Tuning a nanobody against a helix-turn-helix protein

The target is a helix-turn-helix domain-containing protein from Micrococcaceae.

Target sequence: MLGVNALRTSILRYLALHPEGATSGAIGRDLDVDYRTVWRYLKEIETQGGVTSEQAEGKGQSDRWRVYKLNVDAREEAIQTYLKFLRGS

Starting nanobody, numbered sequentially along the chain: QVQLQESGGGLVQAGGSLRLTCALSERTDSSWIMGWFRQPPGKEREFVASLFELLGLIHYTDSVKGRFTISRDNAENTLYLQMNSLKTEDTAVYYCAALKYRPGSGSSSPIYWGQGTQVTVSS

Modelled complex:
């Protein structure tokens, strides 16, 4: 159901299915969304700790080459916290 | 200590709509898990809907899917529950709930509860 930004949800779902990570360009192409829009969401999520990123080896400092991944350990803890919330305890 | 205050409850005929509002005393962001629970007369409190923007998660109990929509307004520290196509079985006290997720202490974080708002659906 809606009530949360659908694109943000799609980006996170995409990264869950691609544990090797992806650039904003790759995500944009696969989701048929402007990569700059994807990049803005990725930066917000990264600031909040939901993803991590690293510069691709042998590439410059351009954000174009930055590879984003879900923060697996934080994601698992966050999921368990969410499940506890659903139980109301 | 975060305080939650629900409003928007009332008496409505079956098929009608209500919008519940929960005001939080603190600014929230995508790291907050927020949701609605309800306690029907003579029954235990039960889950209704929740959201966790950090992970892009939204969940609804089966009986409200397609009829209820949870949403929030970051600028006003407010959580909403839009309830459409209301049925008599939706009659309950509705509670807002929130939890601030903090990495490293998520499982020990408390759930903050509102005092509840009565929703009564008449046939």

All structures and binding effects here come from computation, not measurement.

Q: The binder's L54 only grazes target L12, Q48 and G50, while its Y101 lies against target E77, A78 and T81 and hydrogen-bonds to E77 and the A74 backbone. Should L54->W and Y101->F go into the affinity-maturation round?

A: Yes; they are predicted to boost binding, and this variant becomes the working design. W54 nestles among target Q48, G49, G50, A74, R75 and A78, with hydrogen bonds to R8 and Q48. F101 keeps the packing but loses both bonds. The large indole probably fills space that leucine leaves empty, though either edit could contribute.

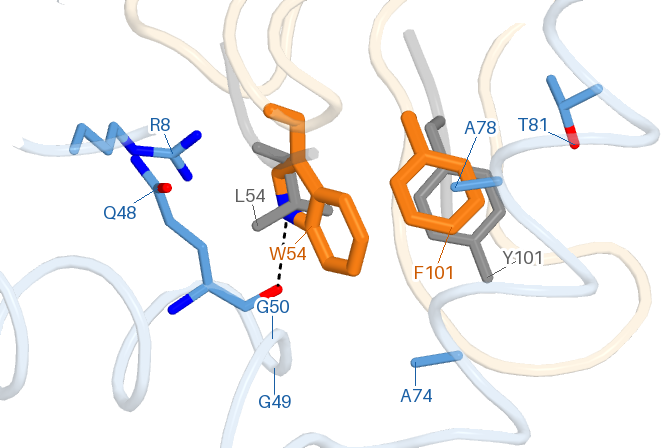
L54->W and Y101->F near target Q48, G50, A78 and T81, with old side chains gray, new ones orange and target residues blue. Throughout, dashed lines are the polar contacts of just the one model drawn; the text goes by what most predictions agree on, which may be fewer bonds.

Q: Binder W54 sits between target Q48 and A78, G56 skims target V4 and T9, L57 touches target Y82, and F101 covers target E77, A78 and T81. Suppose someone swaps in W54->L, G56->A, L57->R and F101->Y. Would that be an upgrade?

A: No, a large predicted downgrade. L54 makes only glancing contact. A56 reaches target R13, R57 approaches the like charge of target R75, and Y101 regains its hydrogen bonds. Losing tryptophan's broad surface is a plausible cause.

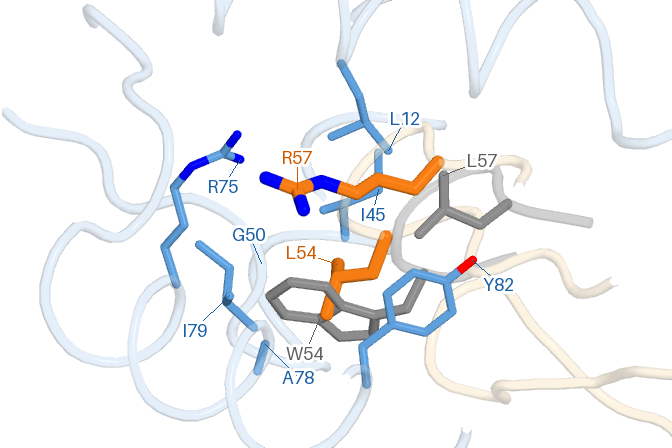
W54->L and L57->R with target L12, G50, R75 and Y82.

Q: Binder M34 and S108 brush target F85 and T81 respectively, L99 rests on both, and L57 touches target Y82. Do M34->V, L57->R, L99->K and S108->D weaken binding?

A: No, they strengthen it in the prediction, and all four join the working design. K99 keeps leucine's contacts and hydrogen-bonds to the target's S89 backbone, while D108 forms a salt bridge with target K84. V34 stays peripheral, and R57 still touches Y82. The new polar links may outweigh any repulsion between R57 and target R75.

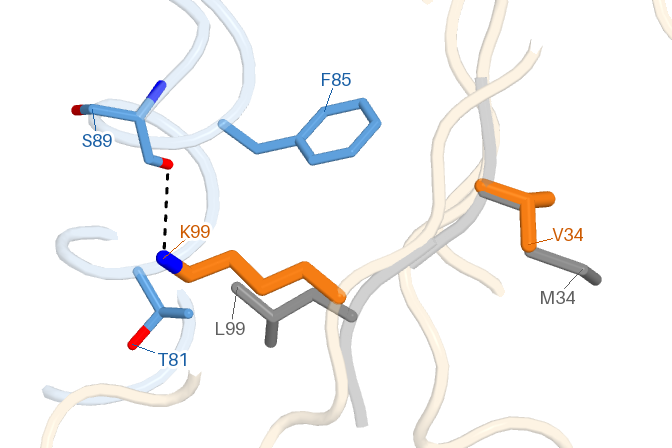
L99->K and M34->V with target T81, F85 and S89.

Q: Binder F101 covers target E77, A78 and T81, and I111 leans on target F85, G88 and S89. Should F101->T and I111->G go into the maturation round?

A: No; they are expected to undermine binding. T101 hardly reaches target T81, G111 has no lasting contact, and the salt bridge to target K84 disappears. Both replacements are probably too small to cover this helix and the tail beyond it.

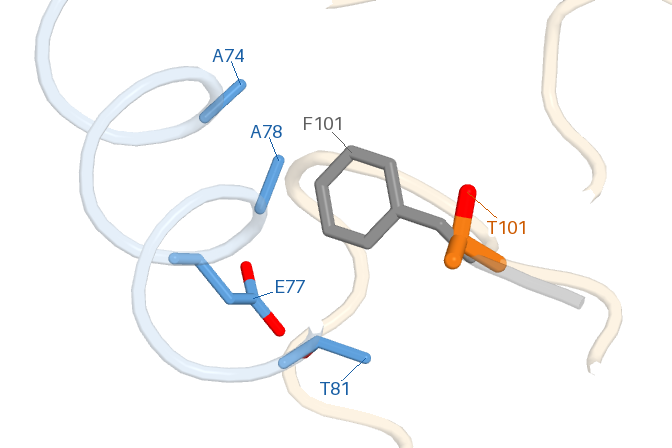
F101->T with target A74, E77, A78 and T81.

Q: Binder W54 presses against target G50, A74, R75 and A78, and F101 against target E77, A78 and T81. Suppose W54->L and F101->Y are the only swaps. Is that an upgrade?

A: No, the modelled result is a steep downgrade. L54 merely skims target R8 and L12, while Y101 again bonds to target A74 and E77. Those bonds apparently cannot pay for the lost tryptophan packing, although the two edits remain entangled.

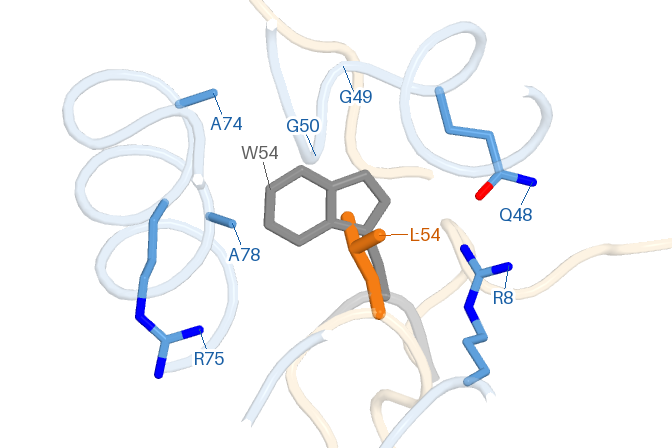
W54->L with target R8, Q48, G50, A74, R75 and A78.

Q: Binder S31 grazes target Q48, and K99 lies along target T81 and F85 while bonding to the S89 backbone. Do S31->Y and K99->Y weaken binding?

A: Yes, predicted binding falls sharply. Y31 gains packing and a hydrogen bond at target Q48. Y99 keeps its packing, but the S89 bond goes, as does binder D108's salt bridge to target K84. A rigid ring may suit this polar network less well than a flexible lysine.

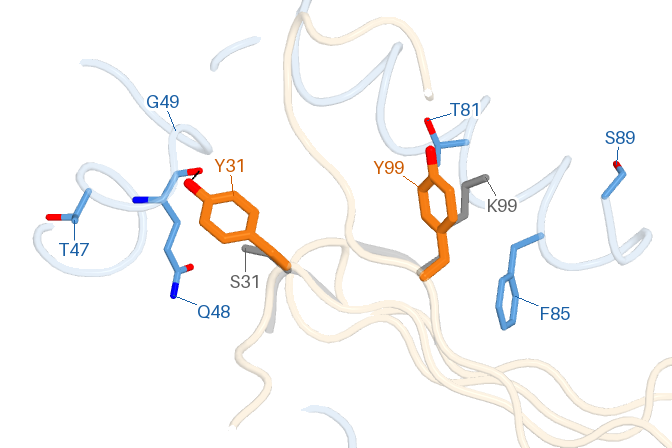
K99->Y and S31->Y with target Q48, T81, F85 and S89.

Q: Binder S50 hydrogen-bonds to target Y82, F52 rests on target A78 and Y82, and S50, A97 and K99 all meet target F85. Should S50->L, F52->P, A97->S and K99->G go into the maturation round?

A: No; they are predicted to undermine binding severely. The variant cannot be placed reliably on the target, so its contacts are unknown. Leucine may crowd a tight spot, while proline and glycine would remove much of the surface that meets the target's two rings.

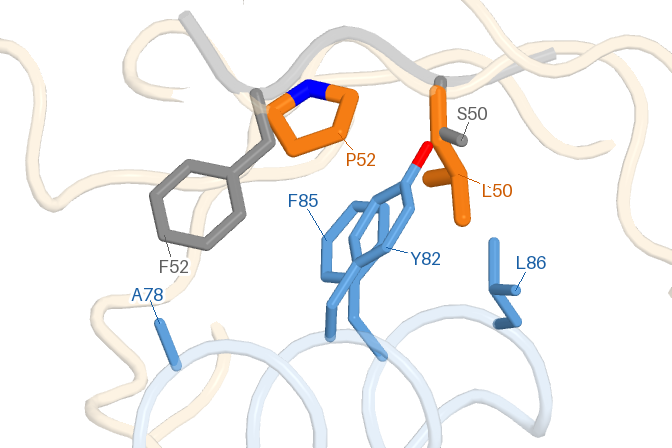
S50->L and F52->P, laid onto the working design's pose, with target A78, Y82, F85 and L86.

Q: Binder S30 hydrogen-bonds to target Q48, and V34 scarcely reaches target F85. Suppose someone swaps in S30->G and V34->L. Would that be an upgrade?

A: No, it is computed to be more of a wash, and the working design stands. G30 gives up the bond, and L34 remains marginal. That serine bond may be worth little, since water can often satisfy the same partners.

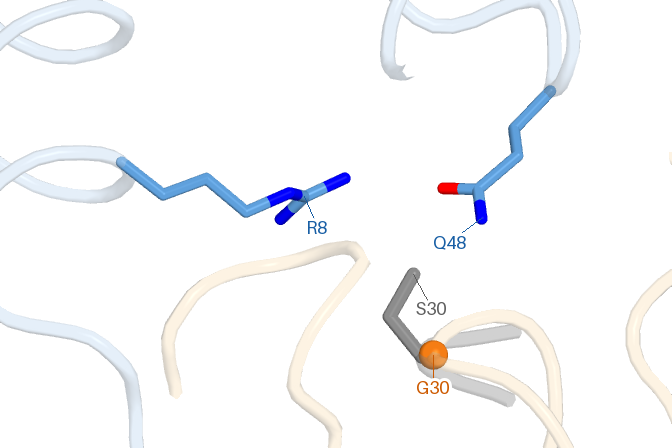
S30->G with target R8 and Q48.

Q: Binder S31 skims target Q48, G104 bonds through its backbone to target E77, and I111 covers target F85, G88 and S89. Do S31->D, G104->D and I111->K weaken binding?

A: Yes, they are predicted to. D31 settles against Q48, and D104 keeps the backbone bond. K111 touches and hydrogen-bonds to target F85 but lets go of G88 and S89, and binder K99 loses its S89 bond. A looser hold on the target's tail is a likely cost.

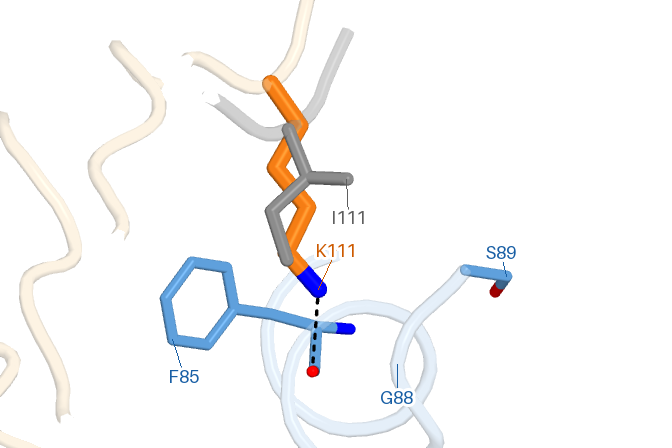
I111->K with target F85, G88 and S89.

Q: Binder W32 has no consistent contact with the target, and G56 just brushes target V4 and T9. Should W32->Y and G56->P go into the maturation round?

A: Yes; they boost modelled binding, and both are carried forward. P56 fits against V4 and T9, and the neighboring L55 backbone gains a hydrogen bond to target R75. Proline may help by adding nonpolar surface and stiffening CDR2. Y32 stays off the interface, though it could act indirectly.

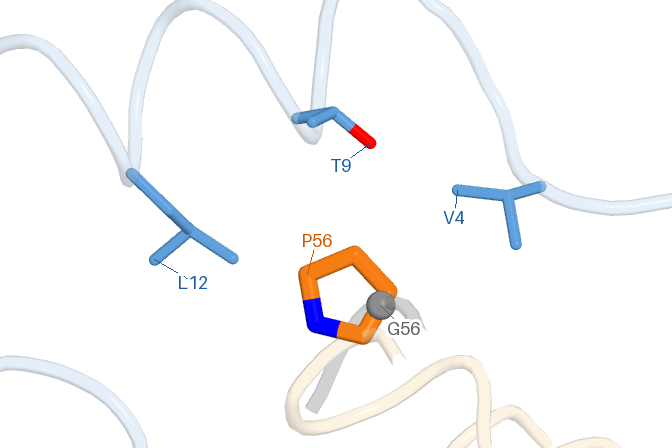
G56->P with target V4, T9 and L12.

Q: Binder R57 touches target Y82 near the positive R75, and F101 covers target E77, A78 and T81. Suppose R57->N and F101->H are swapped in. Is that an upgrade?

A: No, a major predicted downgrade. H101 retains the packing and adds a hydrogen bond to T81. However, N57 disengages, binder S50 loses its packing against Y82, and two backbone bonds to target R8 vanish. Covering Y82 may matter more than relieving charge repulsion.

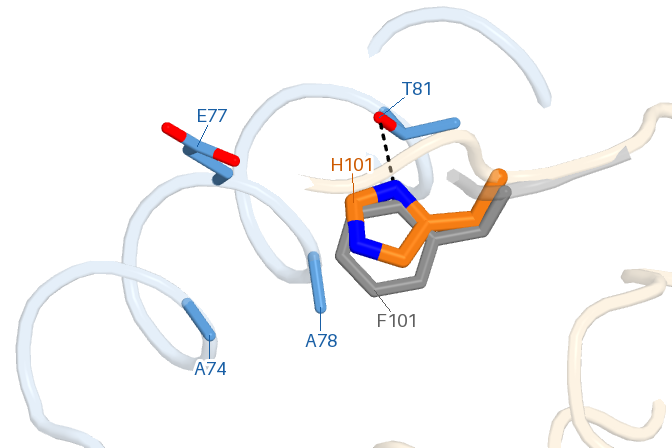
F101->H with target A74, E77, A78 and T81, the old binder laid onto the new pose.

Q: Binder S30 and G104 bond to target Q48 and E77 respectively, I33 spans target T81, Y82 and F85, and I111 meets target F85, G88 and S89. Do S30->D, I33->V, G104->S and I111->Y weaken binding?

A: Yes, computed binding drops. D30 forms a salt bridge with target R8, S104 keeps its bond, and Y111 adds hydrogen bonds to the target backbone. Against that, V33 loses T81 and binder K99 loses its S89 bond. With such gains, the contacts do not clearly explain the decline.

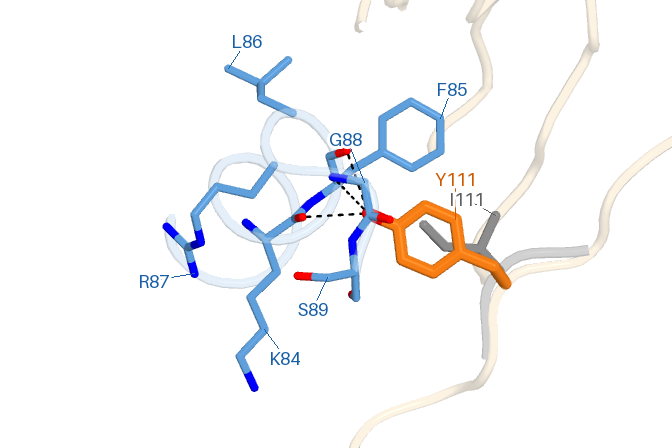
I111->Y with target K84, F85, G88 and S89.

Q: Binder G35 lightly touches target F85, and F52 lies against target A78 and Y82. Should G35->E and F52->L go into the maturation round?

A: No; they are expected to undermine binding badly, and no trustworthy bound structure emerges. Glutamate may force bulk and charge against the nonpolar F85, while leucine offers Y82 no aromatic partner. Either could be responsible.

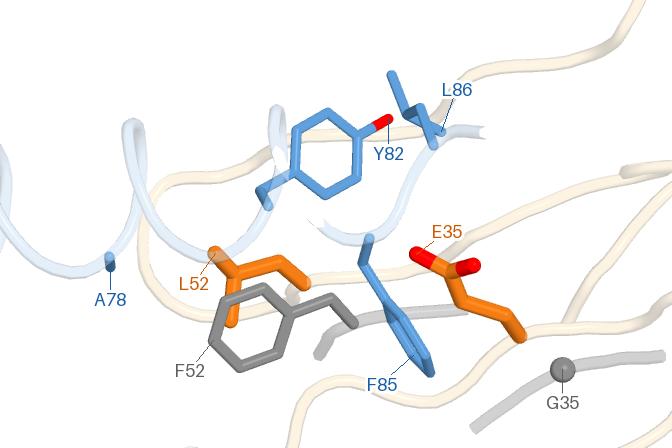
F52->L and G35->E with target A78, Y82, F85 and L86.

Q: Binder L55 tucks against target A78, I79 and Y82, K99 and I111 both engage target F85 and S89, and P103 grazes target Q48, G49, A74 and E77. Suppose someone swaps in L55->Y, K99->M, P103->H and I111->H. Would that be an upgrade?

A: No, the prediction is a large downgrade. H103 and H111 hydrogen-bond to target E77 and F85 respectively, but Y55 only brushes target R75, and M99 packs without the S89 bond. Tyrosine may fit poorly in leucine's place and unsettle CDR2, where W54 and P56 also lose contacts.

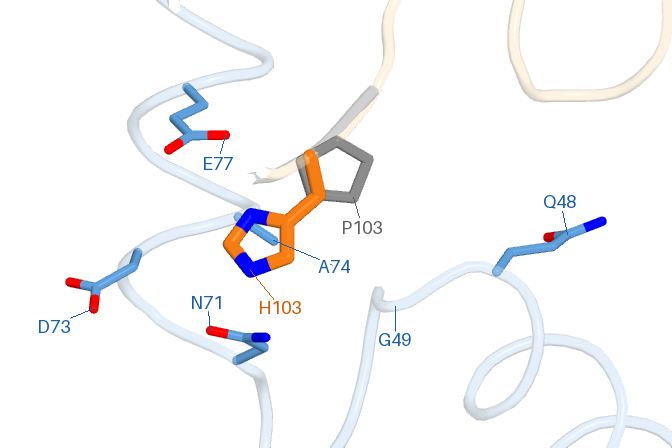
P103->H with target Q48, G49, D73, A74 and E77.

Q: Binder S30 bonds to target Q48, W54 and L55 together cover a patch including target G50, A74, A78, I79 and Y82, and P103 skims its edge. Do S30->A, W54->Q, L55->F and P103->Y weaken binding?

A: Yes, by a wide predicted margin. A30 and Q54 make only faint contact, and F55 meets target R75 and A78 but misses I79 and Y82. Y103 gains target D73 and A74, apparently too little to replace the lost CDR2 packing.

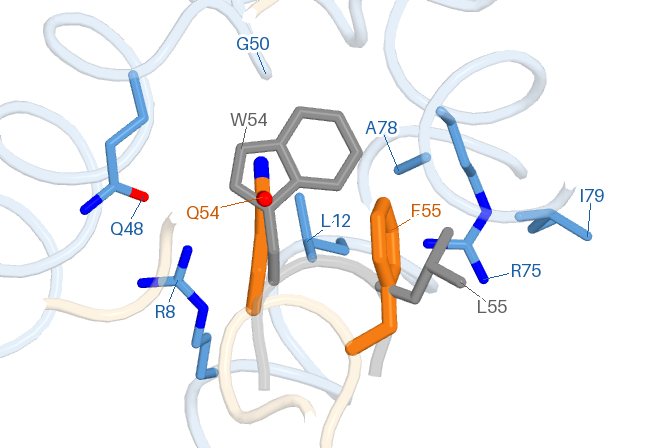
W54->Q and L55->F with target R8, Q48, R75, A78 and I79.

Q: Binder D29 grazes target Q48, S30 hydrogen-bonds to it, and the G104 backbone bonds to target E77. Should D29->T, S30->P and G104->K go into the maturation round?

A: Yes; they are predicted to boost binding, and all three are kept. P30 rests against target R8 and Q48, T29 has no stable contact, and K104 preserves the backbone bond. Binder E53 and R72 gain hydrogen bonds to the target backbone at N5 and G3. Proline may help seat the loops, but its share cannot be separated out.

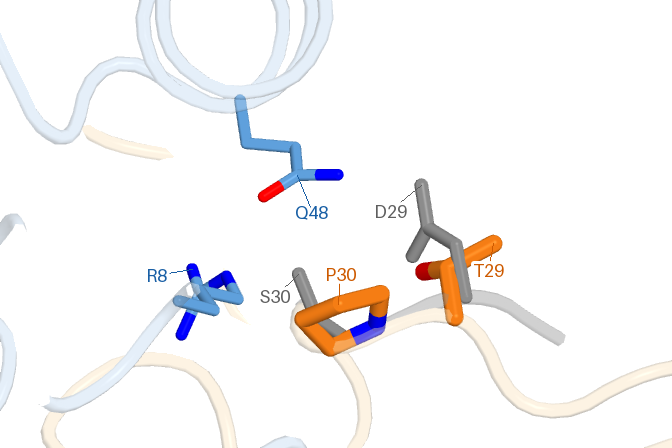
S30->P and D29->T with target R8 and Q48.

That variant is the best overall, with far better predicted binding than the start. It carries D29->T, S30->P, W32->Y, M34->V, L54->W, G56->P, L57->R, L99->K, Y101->F, G104->K and S108->D.

Final sequence: QVQLQESGGGLVQAGGSLRLTCALSERTTPSYIVGWFRQPPGKEREFVASLFEWLPRIHYTDSVKGRFTISRDNAENTLYLQMNSLKTEDTAVYYCAAKKFRPKSGSDSPIYWGQGTQVTVSS

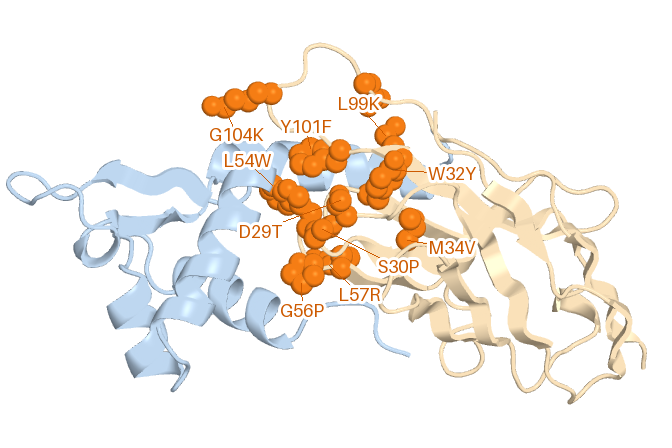
The final complex, with the target pale blue, the binder pale orange and side chains that differ from the start as orange spheres.

What does this target want? Because edits always come in groups, preferences at single positions are inferences. The predictions favor close, largely nonpolar coverage of the target helix from A74 to L86. On the binder, that means a large aromatic at 54, leucine at 55 and phenylalanine at 101. Around target Y82 and F85, they favor keeping the binder's hydrophobic I33, F52 and I111, its small G35, S50 and A97, and a side chain at 57 that can lie against Y82.

At the edges, the predictions favor binder K99 reaching the target's S89 backbone, D108 pairing with target K84, and prolines at 30 and 56 against the target's N-terminal region. Position 104 bonds through its backbone whichever side chain is tried. They disfavor shrinking the main packing residues, putting aromatics at 55 or 99, and adding bulk or charge at the small positions facing F85. Extra hydrogen bonds are not expected to rescue a variant that gives up established packing.